# Minibinder substitutions against a PTS EIIB type-2 domain

The binder covered a surface of helices and loops on a PTS EIIB type-2 domain-containing protein from the Terrabacteria group. This surface included a largely hydrophobic patch, a stretch of small and polar residues, and a region around a tyrosine.

Target sequence: MKRIIVACGSGVATSNVAAEKLRNLLREQGYHNVDVRAVDIKSLEAEAKVADLLVSITPYAIRDKELPIPSINGIPLLTGVGTADVIQQIKQILKL

Starting binder, 91 residues: SALDEIRAFIAQLPPAIRKVFTNYVNEIEAQGDVKSPEARELIREVVDLSSSIIRLLRKEMKKRGIHEPKGNGIDVNVVQRIKDILEDLLN

Binder helix 2 lay against target S10, T14, V17 and L78. Helix 3 ran from target Y60 to the patch formed by I75, P76, T79 and V81, and the following binder loop also reached T79. All structures and outcomes here came from computation, and no affinity was measured.

## Round 1: L56F

Binder L56, in helix 3, rested against target P76, T79 and V81. Phenylalanine was predicted to be neutral and was not kept. The ring added target I75, while contacts elsewhere were both gained and lost, perhaps cancelling out.

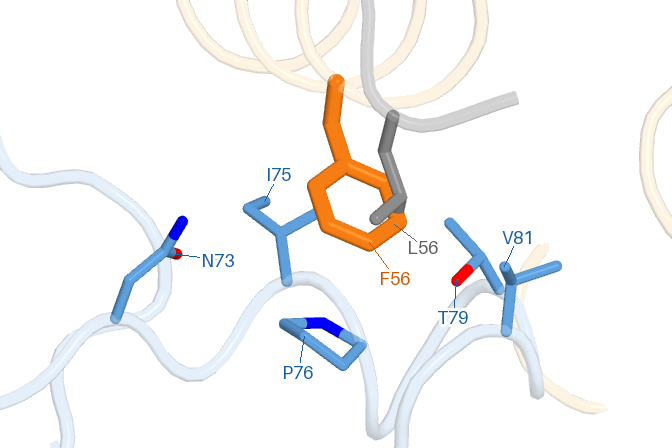
L56F, with the old side chain in gray, the new one in orange, and target N73, I75, P76, T79 and V81 in blue. Dashes in these pictures mark polar contacts in a single prediction; the text follows the consensus of the predictions, so the two can differ.

## Round 2: Y24F

In helix 2, binder Y24 touched target C8, S10 and T58. Removing its hydroxyl was predicted to be harmless, and the starting design stayed. Phenylalanine held the same contacts and added target G9, suggesting that the hydroxyl contributed little.

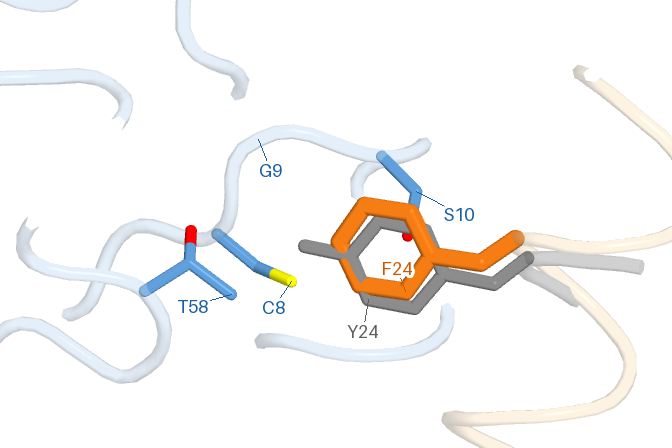
Y24F beside target C8, G9, S10 and T58.

## Round 3: S52L and I53Q

Binder S52 grazed target I75, and its helix 3 neighbour I53 sat against target T79. The pair was predicted to be very harmful and was dropped. No reliable bound arrangement emerged. A polar amide may have suited position 53 poorly, though the two substitutions were not separated.

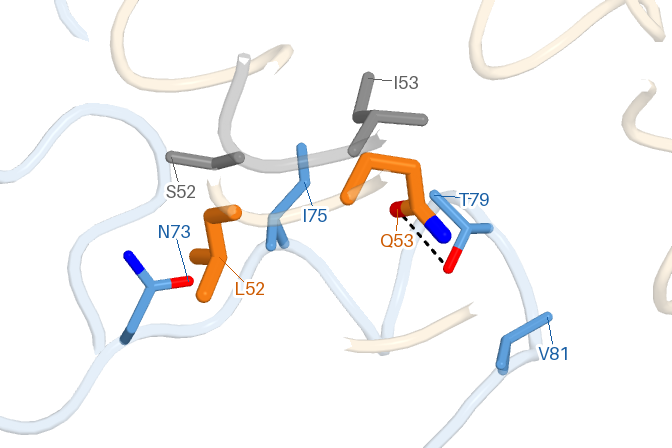
S52L and I53Q with target N73, I75, T79 and V81.

## Round 4: E45F and L56Y

On helix 3, binder E45 contacted target Y60 and A61, while L56 covered target P76, T79 and V81. Together the substitutions were predicted to be neutral, and neither was kept. F45 turned toward target C8, G9, S10 and T58, and Y56 hydrogen-bonded to the backbone of target V81. Binder R44 and D48 lost target Y60, which may have offset the gains.

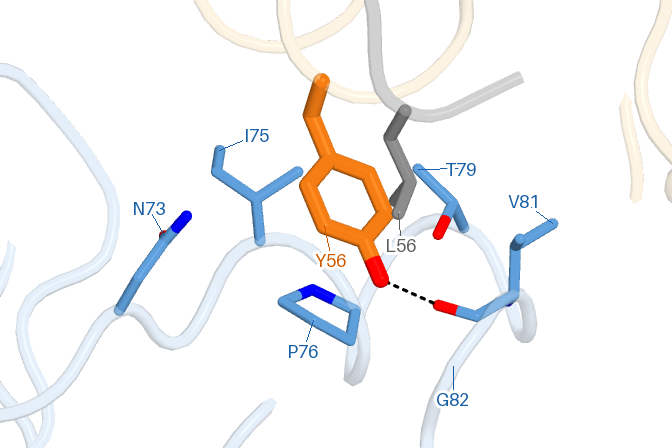
L56Y among target I75, P76, T79, V81 and G82.

## Round 5: Y24N

Asparagine replaced the binder ring that lay on target C8, S10 and T58. The variant was predicted to bind about as well, so tyrosine remained. N24 formed hydrogen bonds with target S10 and T14, suggesting that this polar stretch could accept hydrogen bonding in place of aromatic packing.

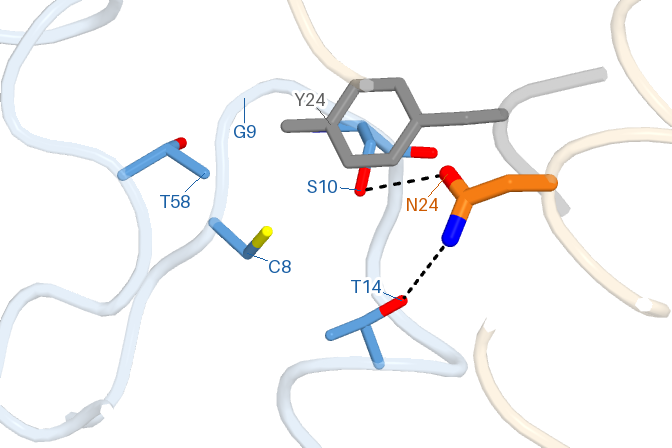
Y24N near target C8, G9, S10, T14 and T58.

## Round 6: I74T

From the binder loop, I74 leaned on target T79. Threonine was predicted to be strongly deleterious and was discarded. The complex could not be modelled with confidence, possibly because a hydroxyl disturbed nonpolar packing around the loop.

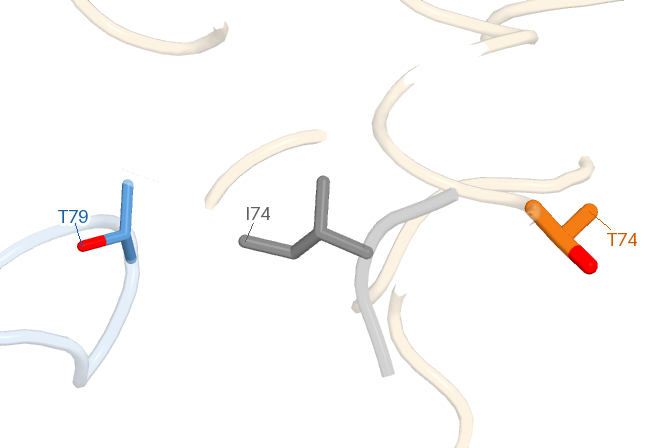
I74T overlaid on the earlier design's pose, with target T79.

## Round 7: E45F and E60K

Binder E45 touched target Y60 and A61, and E60, further along helix 3, touched target V81. This variant was predicted to bind worse and was set aside. F45 shifted as in round 4, binder R44 lost target Y60, and K60 kept V81 while forming a salt bridge with target D85. The neutral result in round 4 cast suspicion on E60K, but neither the pairing nor the contacts settled the cause.

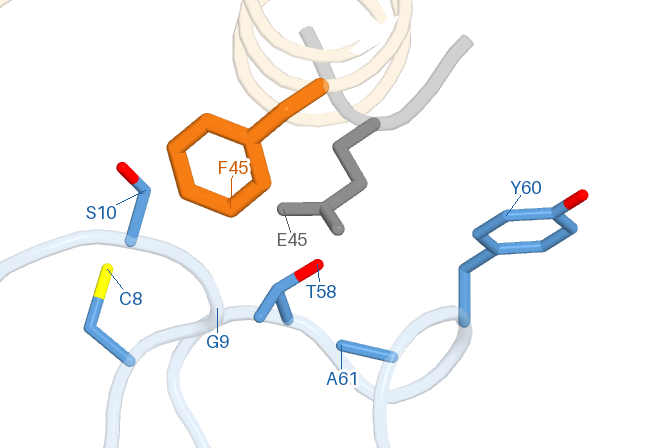
E45F with target C8, G9, S10, T58, Y60 and A61.

## Round 8: G71S

G71, in the binder loop, only brushed target V81. Serine was predicted to be neutral and was not adopted. Its contact was equally marginal, probably because the side chain was too short to pack there.

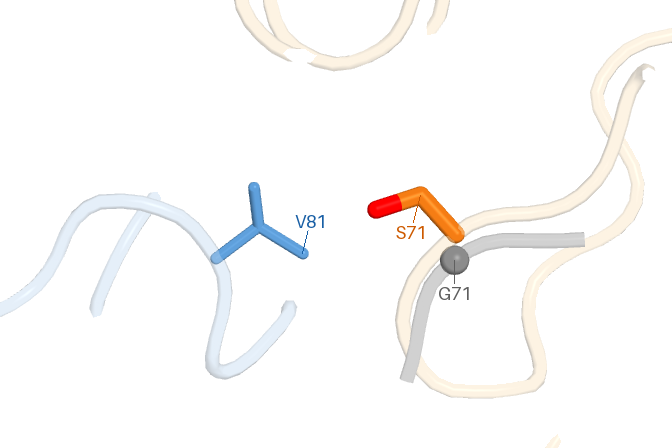
G71S next to target V81.

## Round 9: L56G

This substitution removed the binder side chain covering target P76, T79 and V81. It was predicted to be deleterious, and leucine stayed. Glycine retained only a faint contact with V81. Since both aromatic replacements were tolerated, the position seemed to need bulk, although glycine may also have loosened the helix.

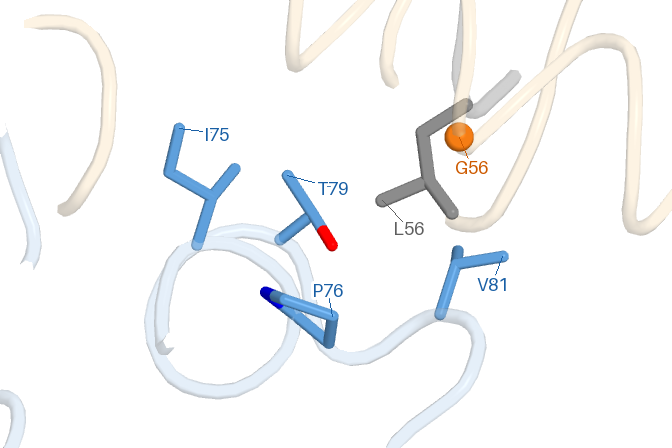
L56G facing target I75, P76, T79 and V81.

## Round 10: I53E

Binder I53, which lay against target T79, became glutamate. The variant was predicted to bind far worse and was rejected. It had no dependable placement on the target. Together with round 3, this suggested that position 53 needed a nonpolar side chain, as burying a charge is usually costly.

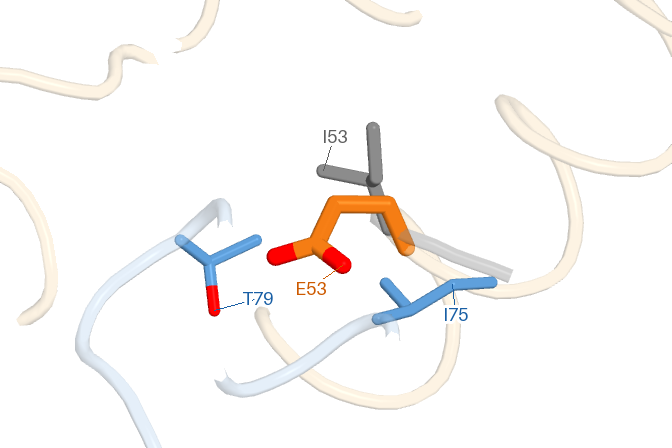
I53E overlaid on the earlier design's pose, with target I75 and T79.

## Round 11: I17W and E45N

Binder I17, in helix 2, met target T79, while E45 met target Y60 and A61. The combination was predicted to be highly deleterious and was dropped. No trustworthy complex was obtained. Tryptophan may have crowded the interface, but a contribution from E45N could not be excluded.

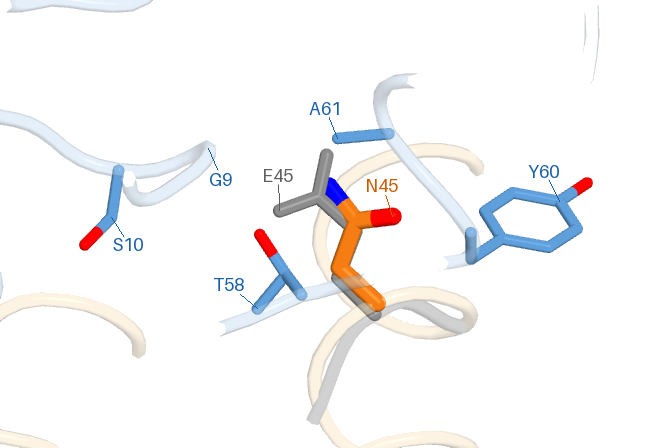
E45N with target G9, S10, T58, Y60 and A61.

## Round 12: R64Q

Binder R64, in helix 3, had no consistent contact with the target. Glutamine was predicted to be harmless, leaving the starting sequence as the best design so far. It likewise found no lasting partner, which probably explained the lack of effect.

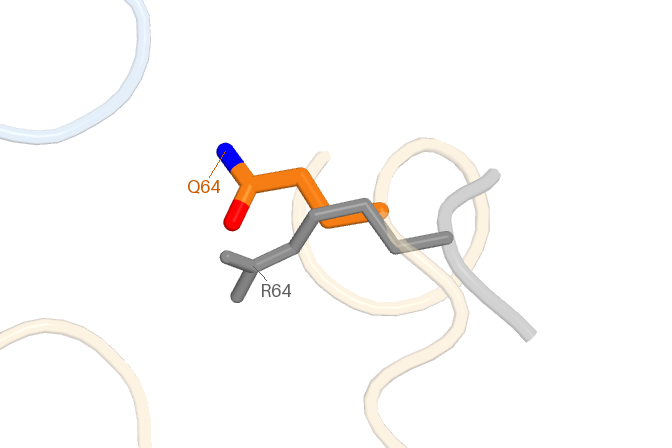
R64Q, with no target residue close enough to draw.

## Round 13: G71L

Leucine replaced the binder loop glycine that skimmed target V81. The substitution was predicted to be strongly beneficial and was carried forward. L71 packed against V81. Given the neutral result with serine, the gain likely came from a hydrophobic side chain long enough to cover the valine.

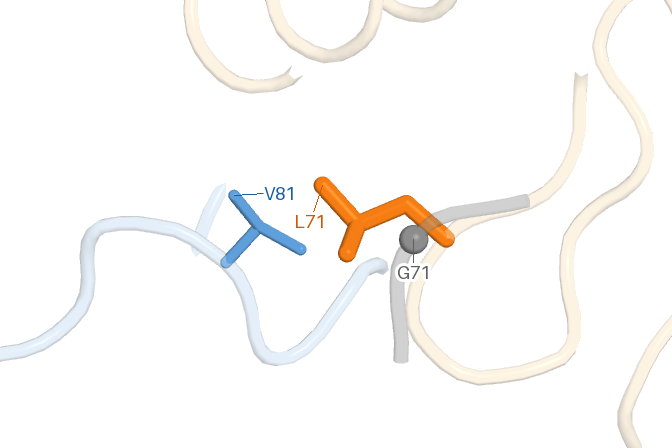
G71L next to target V81.

## Round 14: Y24F and N72G

In the design carrying L71, binder Y24 touched target C8 and S10, and loop residue N72 hydrogen-bonded to the backbone of target T79. The pair was predicted to be harmful and was not kept. F24 added target G9 and T58, whereas G72 lost the hydrogen bond and scarcely reached T79 and V81. Because Y24F alone had been neutral in round 2, N72G was the likelier cause.

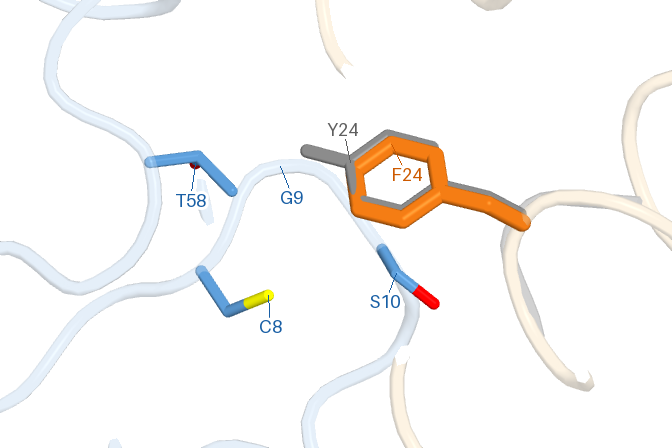
Y24F alongside target C8, G9, S10 and T58.

## Round 15: I17V

In the best design so far, binder I17 contacted target L78 and T79. Shortening it to valine was predicted to be neutral, and isoleucine remained. V17 held L78 but lost T79, a contact that was apparently dispensable here.

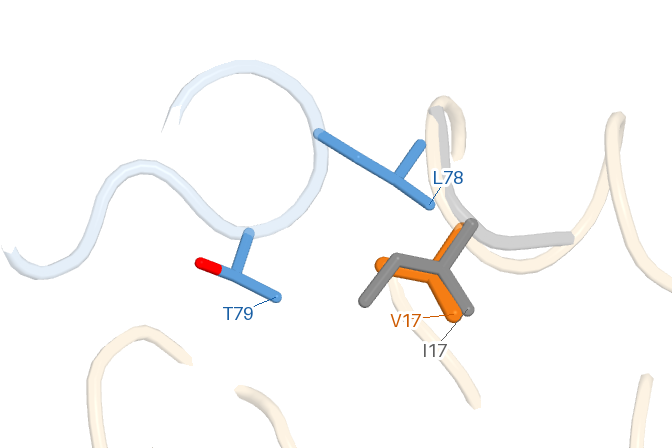
I17V beside target L78 and T79.

## Round 16: V20A and S52R

Binder V20, in helix 2, sat against target T14 and L78, while S52 hardly reached target I75. The variant was predicted to bind better, and both substitutions were carried forward. A20 kept only L78, R52 lay along target P59 and I75, and binder E41 gained a hydrogen bond to target Y60 and a salt bridge with target R63. Arginine's reach plausibly helped, but neither substitution was tested alone.

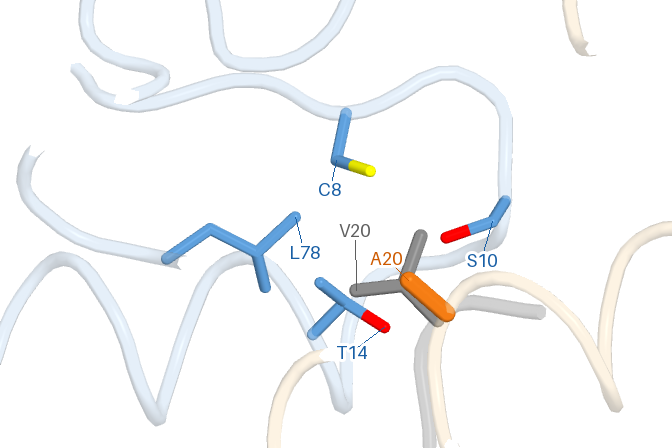
V20A with target C8, S10, T14 and L78.

## Round 17: I74V

Binder I74 still rested on target T79. Valine was predicted to be harmless but was not adopted. It made only a glancing contact with T79. Valine and threonine are similar in size, so the loss in round 6 more likely reflected polarity, although the surrounding design had since changed.

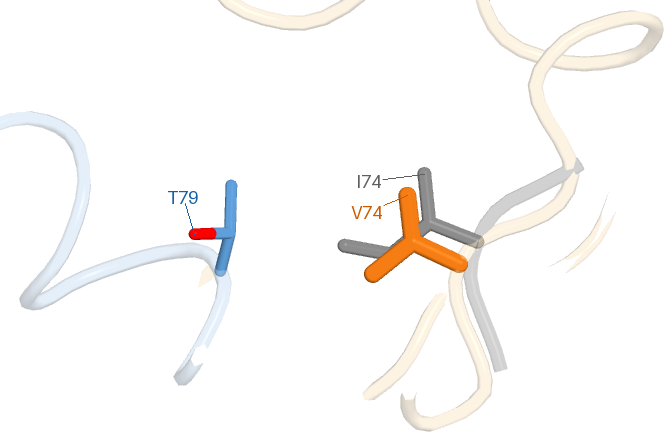
I74V near target T79.

## Round 18: K19L

Binder K19, in helix 2, now made only slight contact with target A13, T14 and V17. Leucine was predicted to be helpful and was kept. L19 settled against A13, whose methyl group probably suited a nonpolar partner better than a flexible, charged one.

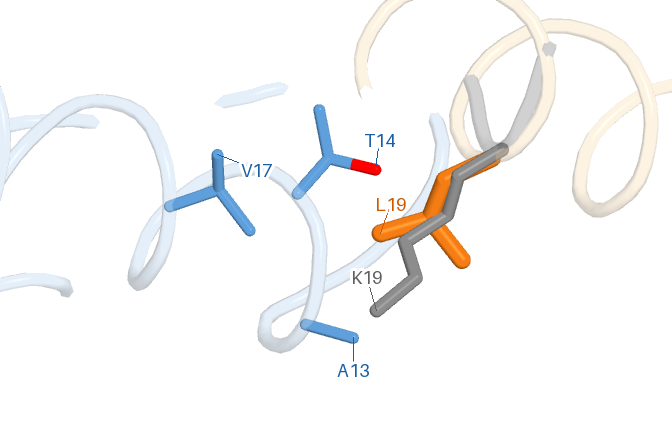
K19L facing target A13, T14 and V17.

## The best design overall

The best design combined K19L, V20A, S52R and G71L. It was predicted to bind far better than the start, and its interface was modelled with confidence.

Final sequence: SALDEIRAFIAQLPPAIRLAFTNYVNEIEAQGDVKSPEARELIREVVDLSSRIIRLLRKEMKKRGIHEPKLNGIDVNVVQRIKDILEDLLN

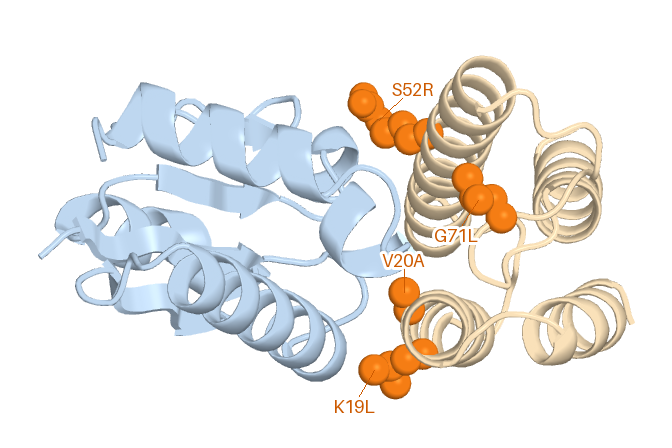
The whole final complex, with the target in pale blue, the binder in pale orange and the side chains that differ from the start as orange spheres.

## What this target wants from a binder

The predictions favored hydrophobic cover over target I75, P76, L78, T79 and V81. On the binder, that meant isoleucine at 53, leucine or an aromatic residue at 56, leucine at 71, and isoleucine or valine at 17 and 74, with L49 and L57 alongside. Binder N72 supplied a hydrogen bond to the target backbone that appeared worth preserving.

Elsewhere, they favored binder L19 against target A13, and binder A20 and R52 as a pair. Binder E41, R44, E45 and D48 surrounded target Y60, though none was tested alone. Binder position 24 accepted an aromatic ring or asparagine.

The predictions argued against polar or charged residues at binder positions 53 and 74, and against glycine at 56 and probably 72. The pairs I17W with E45N and E45F with E60K were also disfavored, the latter despite a new salt bridge.